User: The target is a bacterial transferase hexapeptide repeat protein.

Target sequence: MTIPEKNIYPRTGDKHTVYLKDTITKPNISVGEYTMYHDFVNDPVDFEQNNVLYQYPINQDQLIIGKFCSIACGARFLFNSANHTLSSLSTYPFPLFFEEWGLNRDSVTDSWDNKGDIVVGNDVWIGYEAVVLAGVTIGDGAIIGTRALVTKDVAPYTIVGGVPAQPIRKRFSEQTIDALLAMKWWDWPKELIAKNIDAIQNGSLERLRQITG

Starting binder: GKEERDARRERLADEGLEILAELEAREDLPEEVREKVRRFMKMLRTLRRALRVGDKDEAVKQILQRFFDAVEGAGEEEFRDLFEIMKKMEKLQ

Predicted complex (target, then binder):
């Protein structure tokens, strides 16, 4: 294998899997190192266009995804303009069509509620065609089930699924979760992670604790 | 360094959430103030999560600026202590 100018494909010969960070060009989308995206329907390099929806610059919506996440084909993130203002007597977005209805251009944001940005932690697995709504935060180590509709925050190391997504269970004991969150192995230098993959995969907290100071 | 700065901001975010929880518990607030409390709690939880993700300085800056502007623009005296916390977070840049 020759070394390309920028190697966004972590697997030789596989153009369906990318290091997502290296495909990002928009300033409002931020992805951590080693987060992978797999797409066998569309070109994964077009994630910003195909998987992050309702991007209205006036909102300044942010999508933040941490390190070492696994994002499955077709997962989607919907920003604030995907909803409509609930307290209004009508959900029809008249201010969005300000020219036709004689409204002020500055009122366009009155058409939806600002529920906040989307923040995904580290070491998160987002399942096939899962949907994450505006304002959701997903904790480190969480698992989002296939086609789950995530409408609320997800606690660390929690598996959720369904429509709307509900907690299924914690992945580990509270003691183990606390230790992993304090350890933050995803922030270690690459060389240290590489030396300790067996410990990370087999759940050997004792060995990992000897590495962290 | 950056890690210390982010840790300090996270602690300030926790202080801000405590202030907002006390405001949320009050039954004598106008509904429009109560809505702002809920909105600010959500924004601050998002900021806290962003700080924990790491290596996201530009995104954290943008989230912090929007939250700062929202709290400053509110103007209500109930948010004075929250605004002071936001000023402390901003200065840690």
């Amino acid at each position: 294998m020759t070394i390309p100018e920028k190697n966004i494909y972590p697997r030789t010969g596989d153009k369906h899997t990318v290091y997502l960070k290296d495909t990002i060009t928009k300033p409002n989308i931020s992805v951590g190192e080693y987060t992978m995206y797999h797409d066998f329907v569309n070109d994964p390099v077009d994630f910003e266009q195909n998987n992050v929806l309702y991007q209205y610059p006036i909102n300044q919506d942010q999508l933040i995804i941490g390190k070492f996440c696994s994002i499955a084909c077709g997962a989607r993130f919907l920003f604030n303009s995907a909803n409509h203002t609930l307290s209004s007597l009508s959900t029809y977005p008249f201010p969005l069509f300000f020219e036709e209805w004689g409204l002020n251009r500055d009122s366009v944001t009155d058409s939806w509620d600002n529920k906040g940005d989307i923040v995904v932690g580290n070491d998160v697995w987002i399942g096939y065609e899962a949907v994450v709504l505006a304002g959701v935060t997903i904790g480190d180590g969480a698992i989002i089930g296939t086609r789950a509709l995530v409408t609320k925050d997800v606690a660390p190391y929690t598996i959720v699924g369904g429509v709307p997504a509900q907690p299924i269970r914690k992945r580990f004991s509270e003691q183990t979760i606390d230790a992993l969150l304090a350890m933050k192995w995803w922030d270690w230098p690459k060389e240290l992670i590489a030396k300790n993959i067996d410990a990370i995969q087999n759940g050997s907290l004792e060995r990992l604790r000897q590495i962290t100071g | 360094g950056k890690e210390e700065r982010d840790a300090r901001r996270e602690r300030l975010a926790d202080e801000g959430l405590e202030i907002l929880a006390e405001l949320e518990a009050r039954e004598d607030l106008p509904e429009e103030v109560r809505e702002k409390v809920r909105r600010f709690m959500k924004m601050l939880r998002t900021l806290r999560r962003a700080l924990r993700v790491g290596d996201k300085d530009e995104a954290v800056k943008q989230i912090l600026q929007r939250f700062f502007d929202a709290v400053e623009g509110a103007g209500e005296e109930e948010f004075r202590d929250l605004f002071e916390i936001m000023k402390k977070m901003e200065k840690l840049q």

Reply: All structures and effects discussed here are computed predictions, plausible but not verified by measurement.

User: What does R66E do in the binder's third helix?

Reply: Predicted affinity falls sharply. Arg66 forms a salt bridge with target Asp117 and a hydrogen bond to the backbone of target Gln60. Glutamate probably loses both and repels the aspartate, though the candidate has no reliable pose to confirm this.

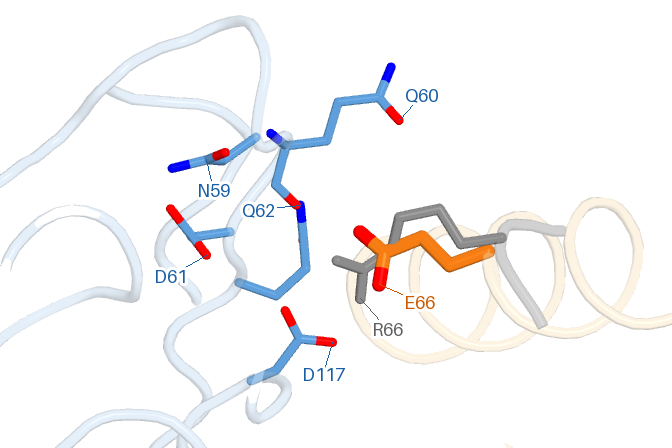
R66E on the parent's pose, with the old side chain gray, the new one orange and target residues, including Gln60 and Asp117, blue. The close-ups each come from a single predicted structure, whose polar contacts are dashed; a bond that most other predictions lack is treated as absent in the text.

User: What about K42D with A50L, both in helix 2?

Reply: Together they bring a large decrease in predicted affinity. In the parent, Lys42 pairs with target Asp153 and hydrogen-bonds to the backbone of target Gly135, while Ala50 just grazes target Ile64 and Val119. The candidate cannot be placed with confidence. Charge repulsion or crowding could be responsible, but the two changes are not separated.

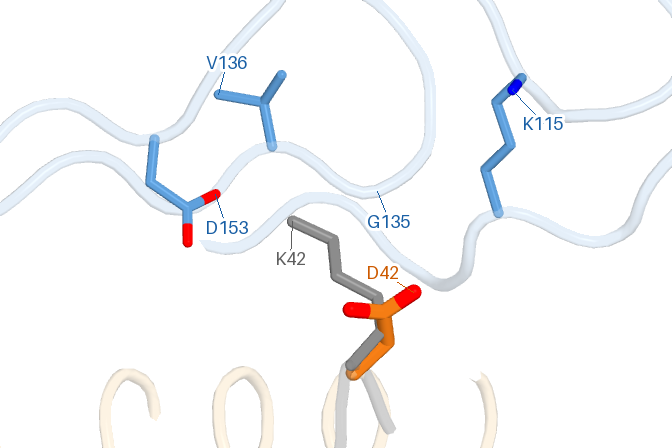
K42D on the parent's pose, near target Gly135 and Asp153.

User: And A59R, in helix 3?

Reply: Predicted affinity decreases steeply. Ala59 rests against target Ile64, and with arginine no dependable binding arrangement emerges. The long, charged side chain probably lacks room there.

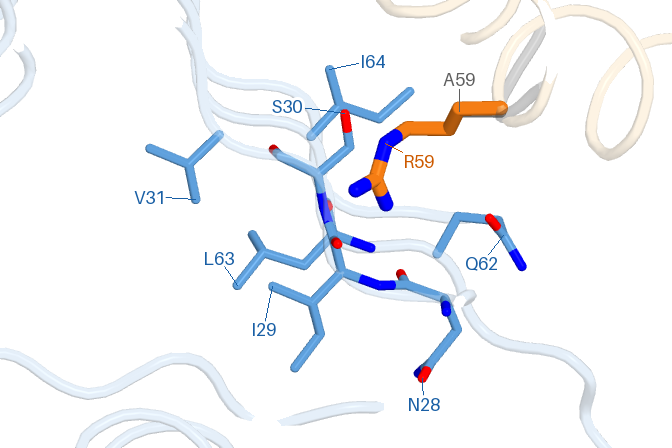
A59R on the parent's pose, near target Ser30, Gln62 and Ile64.

User: How does V53S fare in helix 2?

Reply: It causes a large fall in predicted affinity. Val53 makes a hydrophobic contact with target Ile64, whereas the serine candidate's placement is uncertain. A smaller, polar side chain is likely a poor cover for this nonpolar patch.

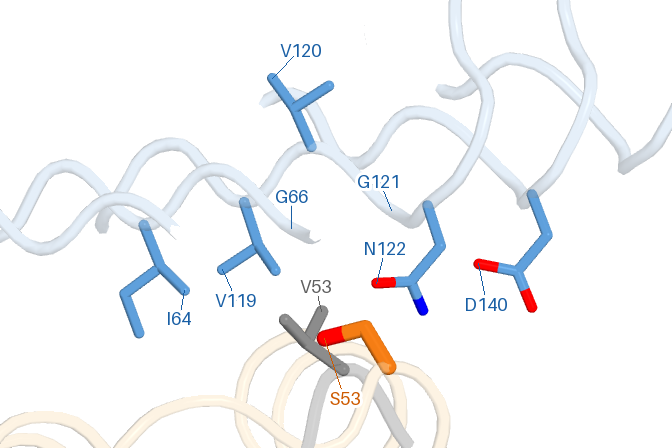
V53S on the parent's pose, near target Ile64 and Val119.

User: What happens with R66L?

Reply: Predicted affinity decreases, though less than with glutamate. Leucine cannot reproduce arginine's polar bonds to target Asp117 and Gln60, and the pose is again unreliable. The milder penalty suggests that removing the positive charge costs less than reversing it.

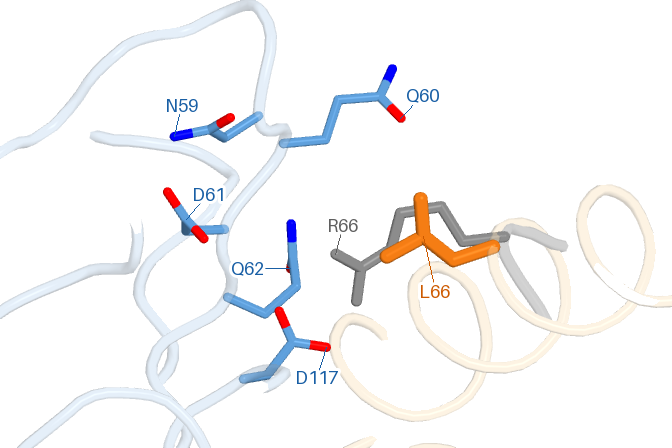
R66L on the parent's pose, near target Gln60 and Asp117.

User: What does A59G do?

Reply: Predicted affinity rises, and this candidate becomes the parent. Where alanine leans on target Ile64, glycine only brushes that residue and target Gln62. Binder Arg66 also loses its hydrogen bond to target Gln60, so the contacts do not explain the gain. One possibility is that removing the methyl group lets helix 3 settle more comfortably.

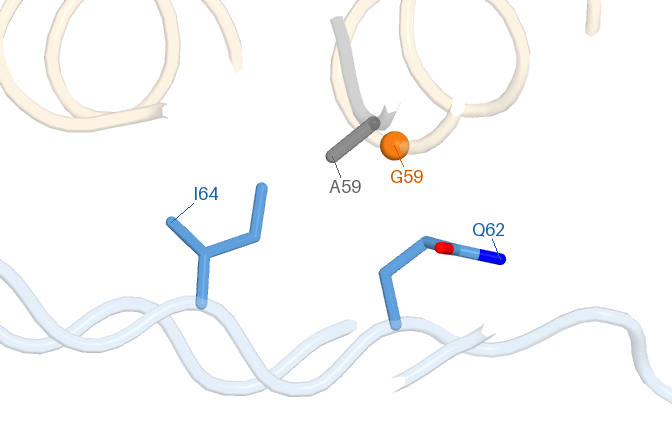
A59G beside target Gln62 and Ile64.

User: And G59N at the same position?

Reply: Predicted affinity falls a long way. Glycine's faint contact with target Gln62 and Ile64 gives way to a complex that cannot be modelled confidently. Since asparagine and arginine both fare badly and glycine beats alanine, space here appears tight.

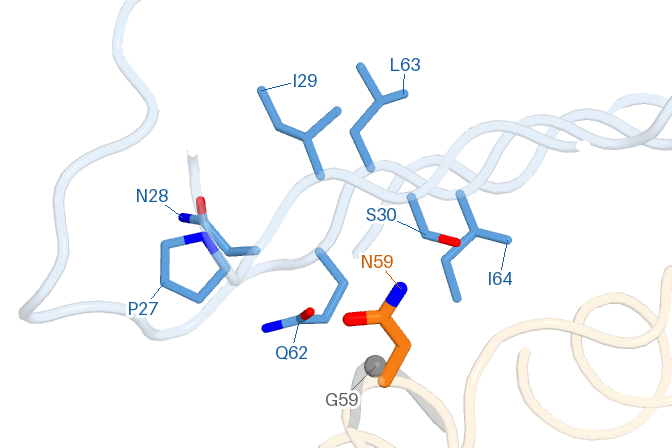
G59N on the parent's pose, near target Ser30, Gln62 and Ile64.

User: How does R66D compare with the parent?

Reply: There is a large decrease in predicted affinity. The parent's Arg66 still pairs with target Asp117, and the aspartate candidate has no trustworthy pose. As with glutamate, the likely trouble is one acid facing another.

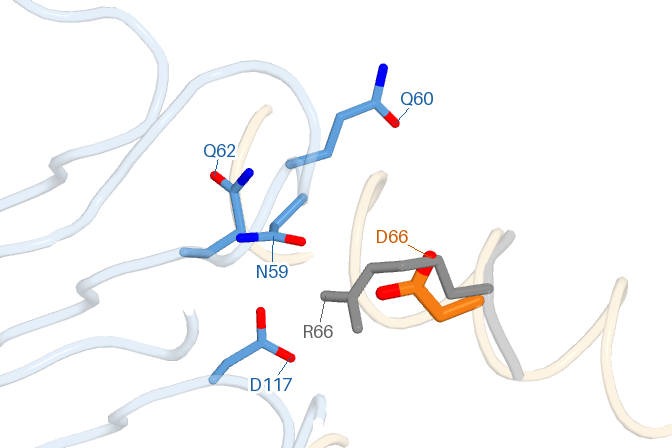
R66D on the parent's pose, near target Gln60 and Asp117.

User: What if V53S and R66M come together?

Reply: Predicted affinity decreases sharply. In this parent, Val53 sits against target Gly121 and Arg66 supplies the salt bridge to target Asp117. With both replaced, the binder's position is unresolved. Serine alone is costly in the starting design and methionine has no charge to offer, so both may contribute, in unknown shares.

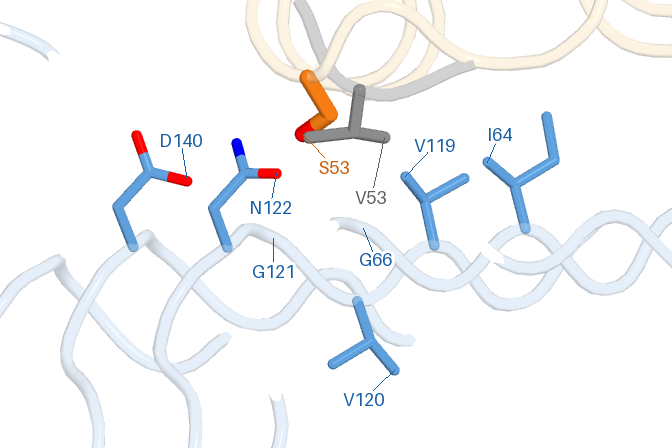
V53S on the parent's pose, near target Ile64 and Gly121.

User: What about A50S, in helix 2?

Reply: Predicted affinity is essentially unchanged, and the parent keeps alanine. Ala50 lies against target Val119, while serine only skims target Ile64. Elsewhere, binder Thr46 gains contact with target Asp117, which may offset the lost packing.

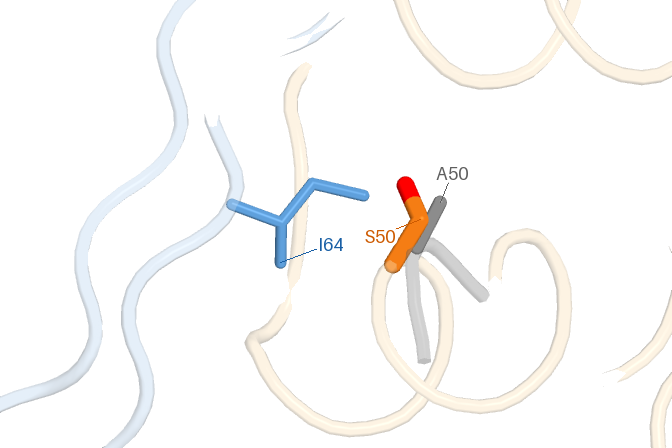
A50S beside target Ile64, with the parent overlaid on the candidate's pose.

User: What does D55A do in the loop between helices 2 and 3?

Reply: Predicted affinity increases greatly, and the change joins A59G in the parent. Asp55 forms a salt bridge with target Lys21, whereas alanine makes only glancing contact with target Ser30. Binder Ala50 now packs against target Ile64. Perhaps the aspartate pays more for shedding water than its salt bridge returns, or alanine lets helix 2 seat better.

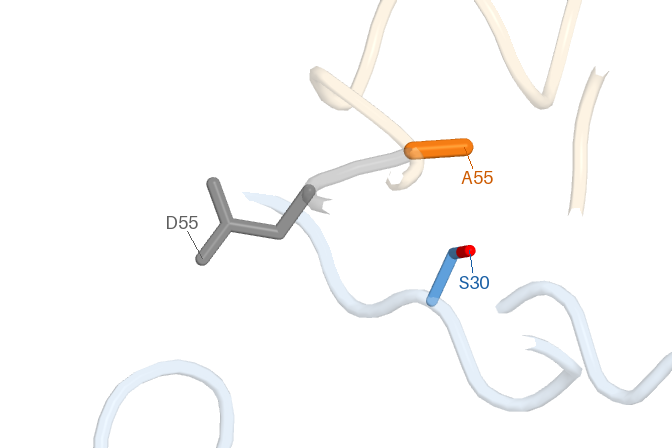
D55A beside target Ser30, with the parent overlaid on the candidate's pose.

User: And R49A in helix 2, together with G75K in a loop?

Reply: Predicted affinity rises, so both changes are carried forward. Arg49 lies on target Val119 and pairs with target Asp140, while Ala49 meets target Ile64 instead. Binder Lys42 gains a hydrogen bond to the backbone of target Lys115, and binder Thr46 gains contact with target Gln62 and a hydrogen bond to target Asp117. Position 75 has no lasting target contact before or after. The shorter residue at 49 may let helix 2 fit more closely, but neither change is tested alone.

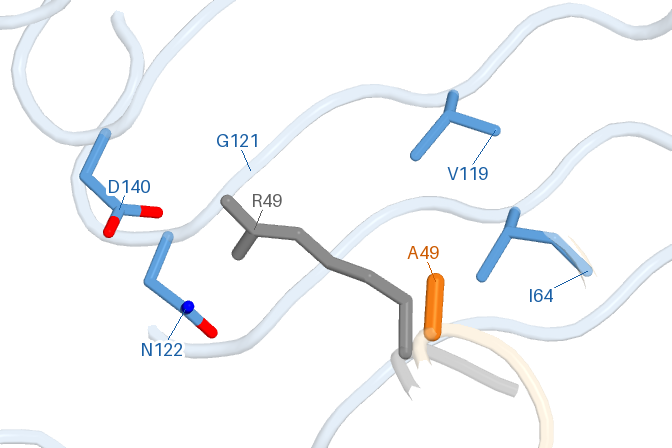
R49A among target Ile64, Val119 and Asp140.

User: How does E58R fare in helix 3?

Reply: Predicted affinity falls. Glutamate and arginine both rest on target Pro27, so the contacts give no clear reason. The charge reversal might disturb the local electrostatics, or the start of the helix, where acidic residues are generally favorable.

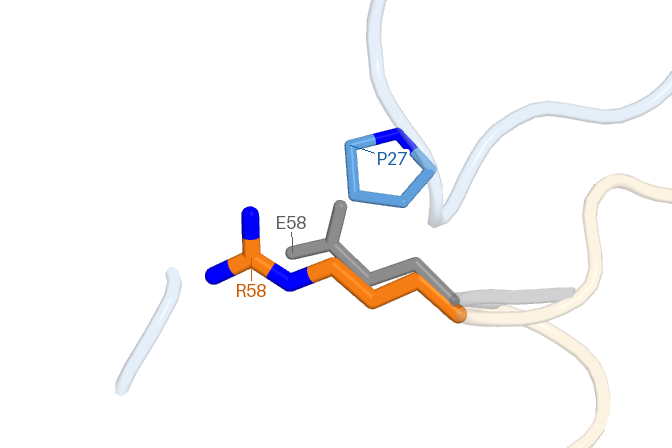
E58R beside target Pro27.

User: What about R52Y in helix 2 with Q62Y in helix 3?

Reply: With this pair, predicted affinity decreases. Arg52 hardly reaches target Lys67, while Tyr52 contacts target Lys67, Asn122 and Asp187, hydrogen-bonding to the last. Binder Gln62 touches target Gln60 and hydrogen-bonds to the target's own Gln62. Tyrosine there keeps the first contact and adds target Pro27, but loses the bond. Binder Ala50 and Val53 also part from target Ile64 and Gly66, respectively. The rings may gain their contacts at the expense of the central fit, though neither can be blamed individually.

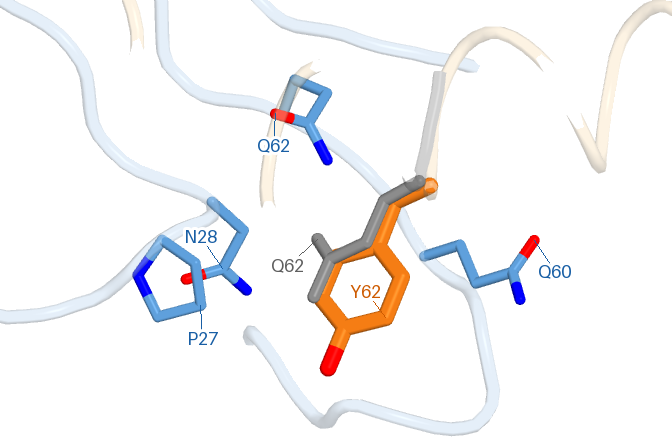
Binder Q62Y among target Pro27, Gln60 and Gln62.

User: What happens with A55L in the loop?

Reply: Predicted affinity falls steeply. Leucine presses on target Ser30, which alanine only grazes, and contacts change along helix 2. Binder Lys42 trades its hydrogen bond to target Lys115 for a salt bridge with target Asp153. Binder Thr46 picks up target Val119 but loses its contact with target Gln62 and its hydrogen bond to target Asp117. Bulk in the loop seems to disturb how that helix sits.

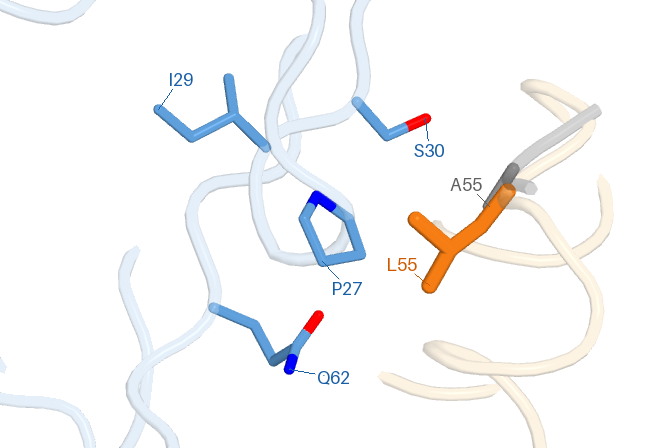
A55L near target Pro27 and Ser30.

User: And K56L, next door?

Reply: A large decrease in predicted affinity follows. Lys56 hydrogen-bonds to the backbone of target Ile24, while leucine lies against target Ser30 and the binder shifts. Binder Lys42 and Thr46 lose the same interactions as with A55L. New contacts from binder Lys42, Ala49 and Val53 to target Asp153, Val119 and Gly121, respectively, apparently fail to compensate. Lys56 may therefore help hold the binder in register.

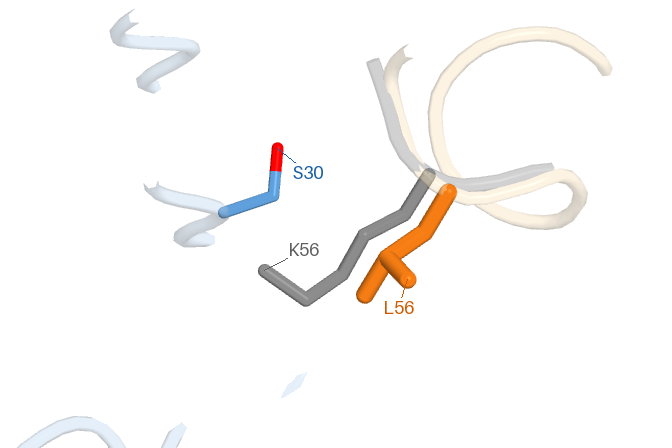
K56L beside target Ser30, with the parent overlaid on the candidate's pose.

User: What does K56P do?

Reply: Predicted affinity decreases, though less than with leucine. Proline also gives up the hydrogen bond to target Ile24, and it only lightly touches target Pro27 and Ser30. The helix 2 contacts survive, which may explain the smaller cost.

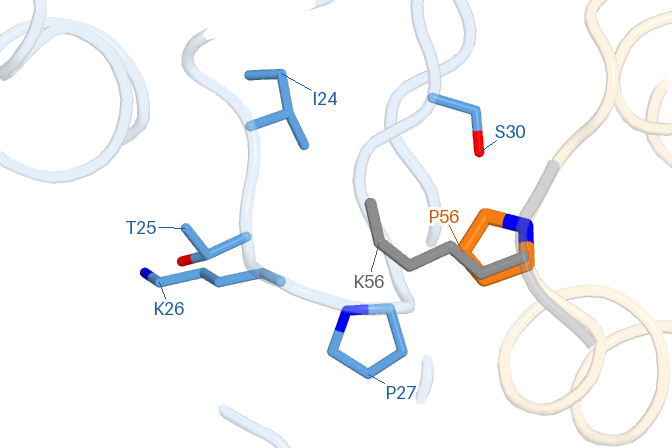
K56P near target Ile24, Pro27 and Ser30.

User: How about T46W, in helix 2?

Reply: Predicted affinity falls sharply. Thr46 fits against target Gln62 and Asp117 and hydrogen-bonds to the latter. Tryptophan spreads over target Gly116, Asp117 and Val119 without that bond. Binder Lys42 also loses its bond to target Lys115, and binder Val53 leaves target Val31. The large ring probably props the helix out of position.

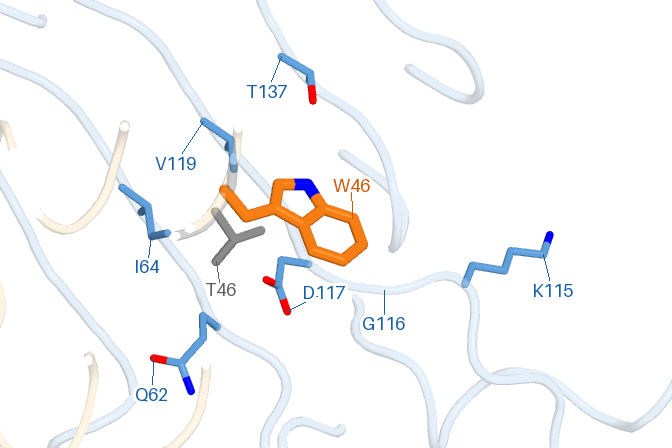
T46W among target Gln62, Gly116, Asp117 and Val119.

User: Which design is best overall?

Reply: It is the candidate carrying R49A, D55A, A59G and G75K. Its predicted affinity is far above that of the start, and its interface is modelled with confidence.

Its sequence: GKEERDARRERLADEGLEILAELEAREDLPEEVREKVRRFMKMLRTLRAALRVGAKDEGVKQILQRFFDAVEGAKEEEFRDLFEIMKKMEKLQ

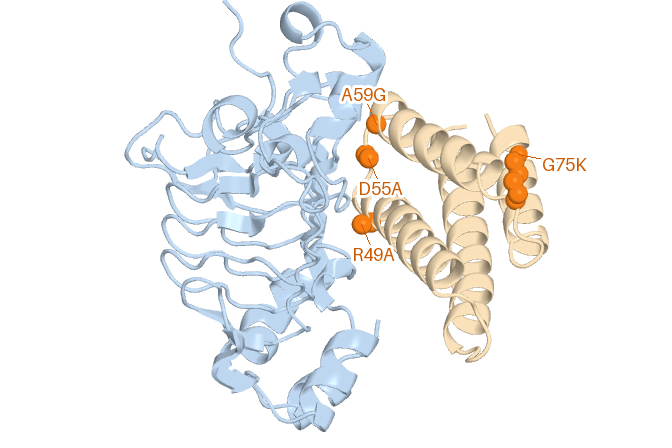
The final complex, with the target pale blue, the binder pale orange and side chains that differ from the start as orange spheres.

User: What does this target want from a binder?

Reply: The predictions favor compact nonpolar side chains in the middle of the interface. Binder Ala49 and Ala50 cover target Ile64, although serine is tolerated at 50. Binder Val53 nestles against target Ser30, Val31, Gly32 and Gly66, with its backbone hydrogen-bonded to target Lys21. Nearby, the binder does best with very little side chain: alanine at 55 and glycine at 59.

Around this center, the predictions favor well-placed polar groups. Binder Arg66 offers a positive charge to target Asp117 and a hydrogen bond to the backbone of target Gln60, and the small hydroxyl-bearing Thr46 bonds to the same aspartate. Binder Lys42 reaches the target backbone at Lys115 and Gly135, as binder Lys56 does at Ile24. Binder Gln62 and Ile63 engage target Gln62, and binder Glu58 rests on target Pro27.

The predictions argue against an acidic or nonpolar residue at binder position 66, serine at 53, arginine at 58, leucine or proline at 56, and added bulk at 46, 55 or 59. An extra contact or salt bridge is no guarantee of higher predicted affinity here, so judge each change by what happens across the whole interface.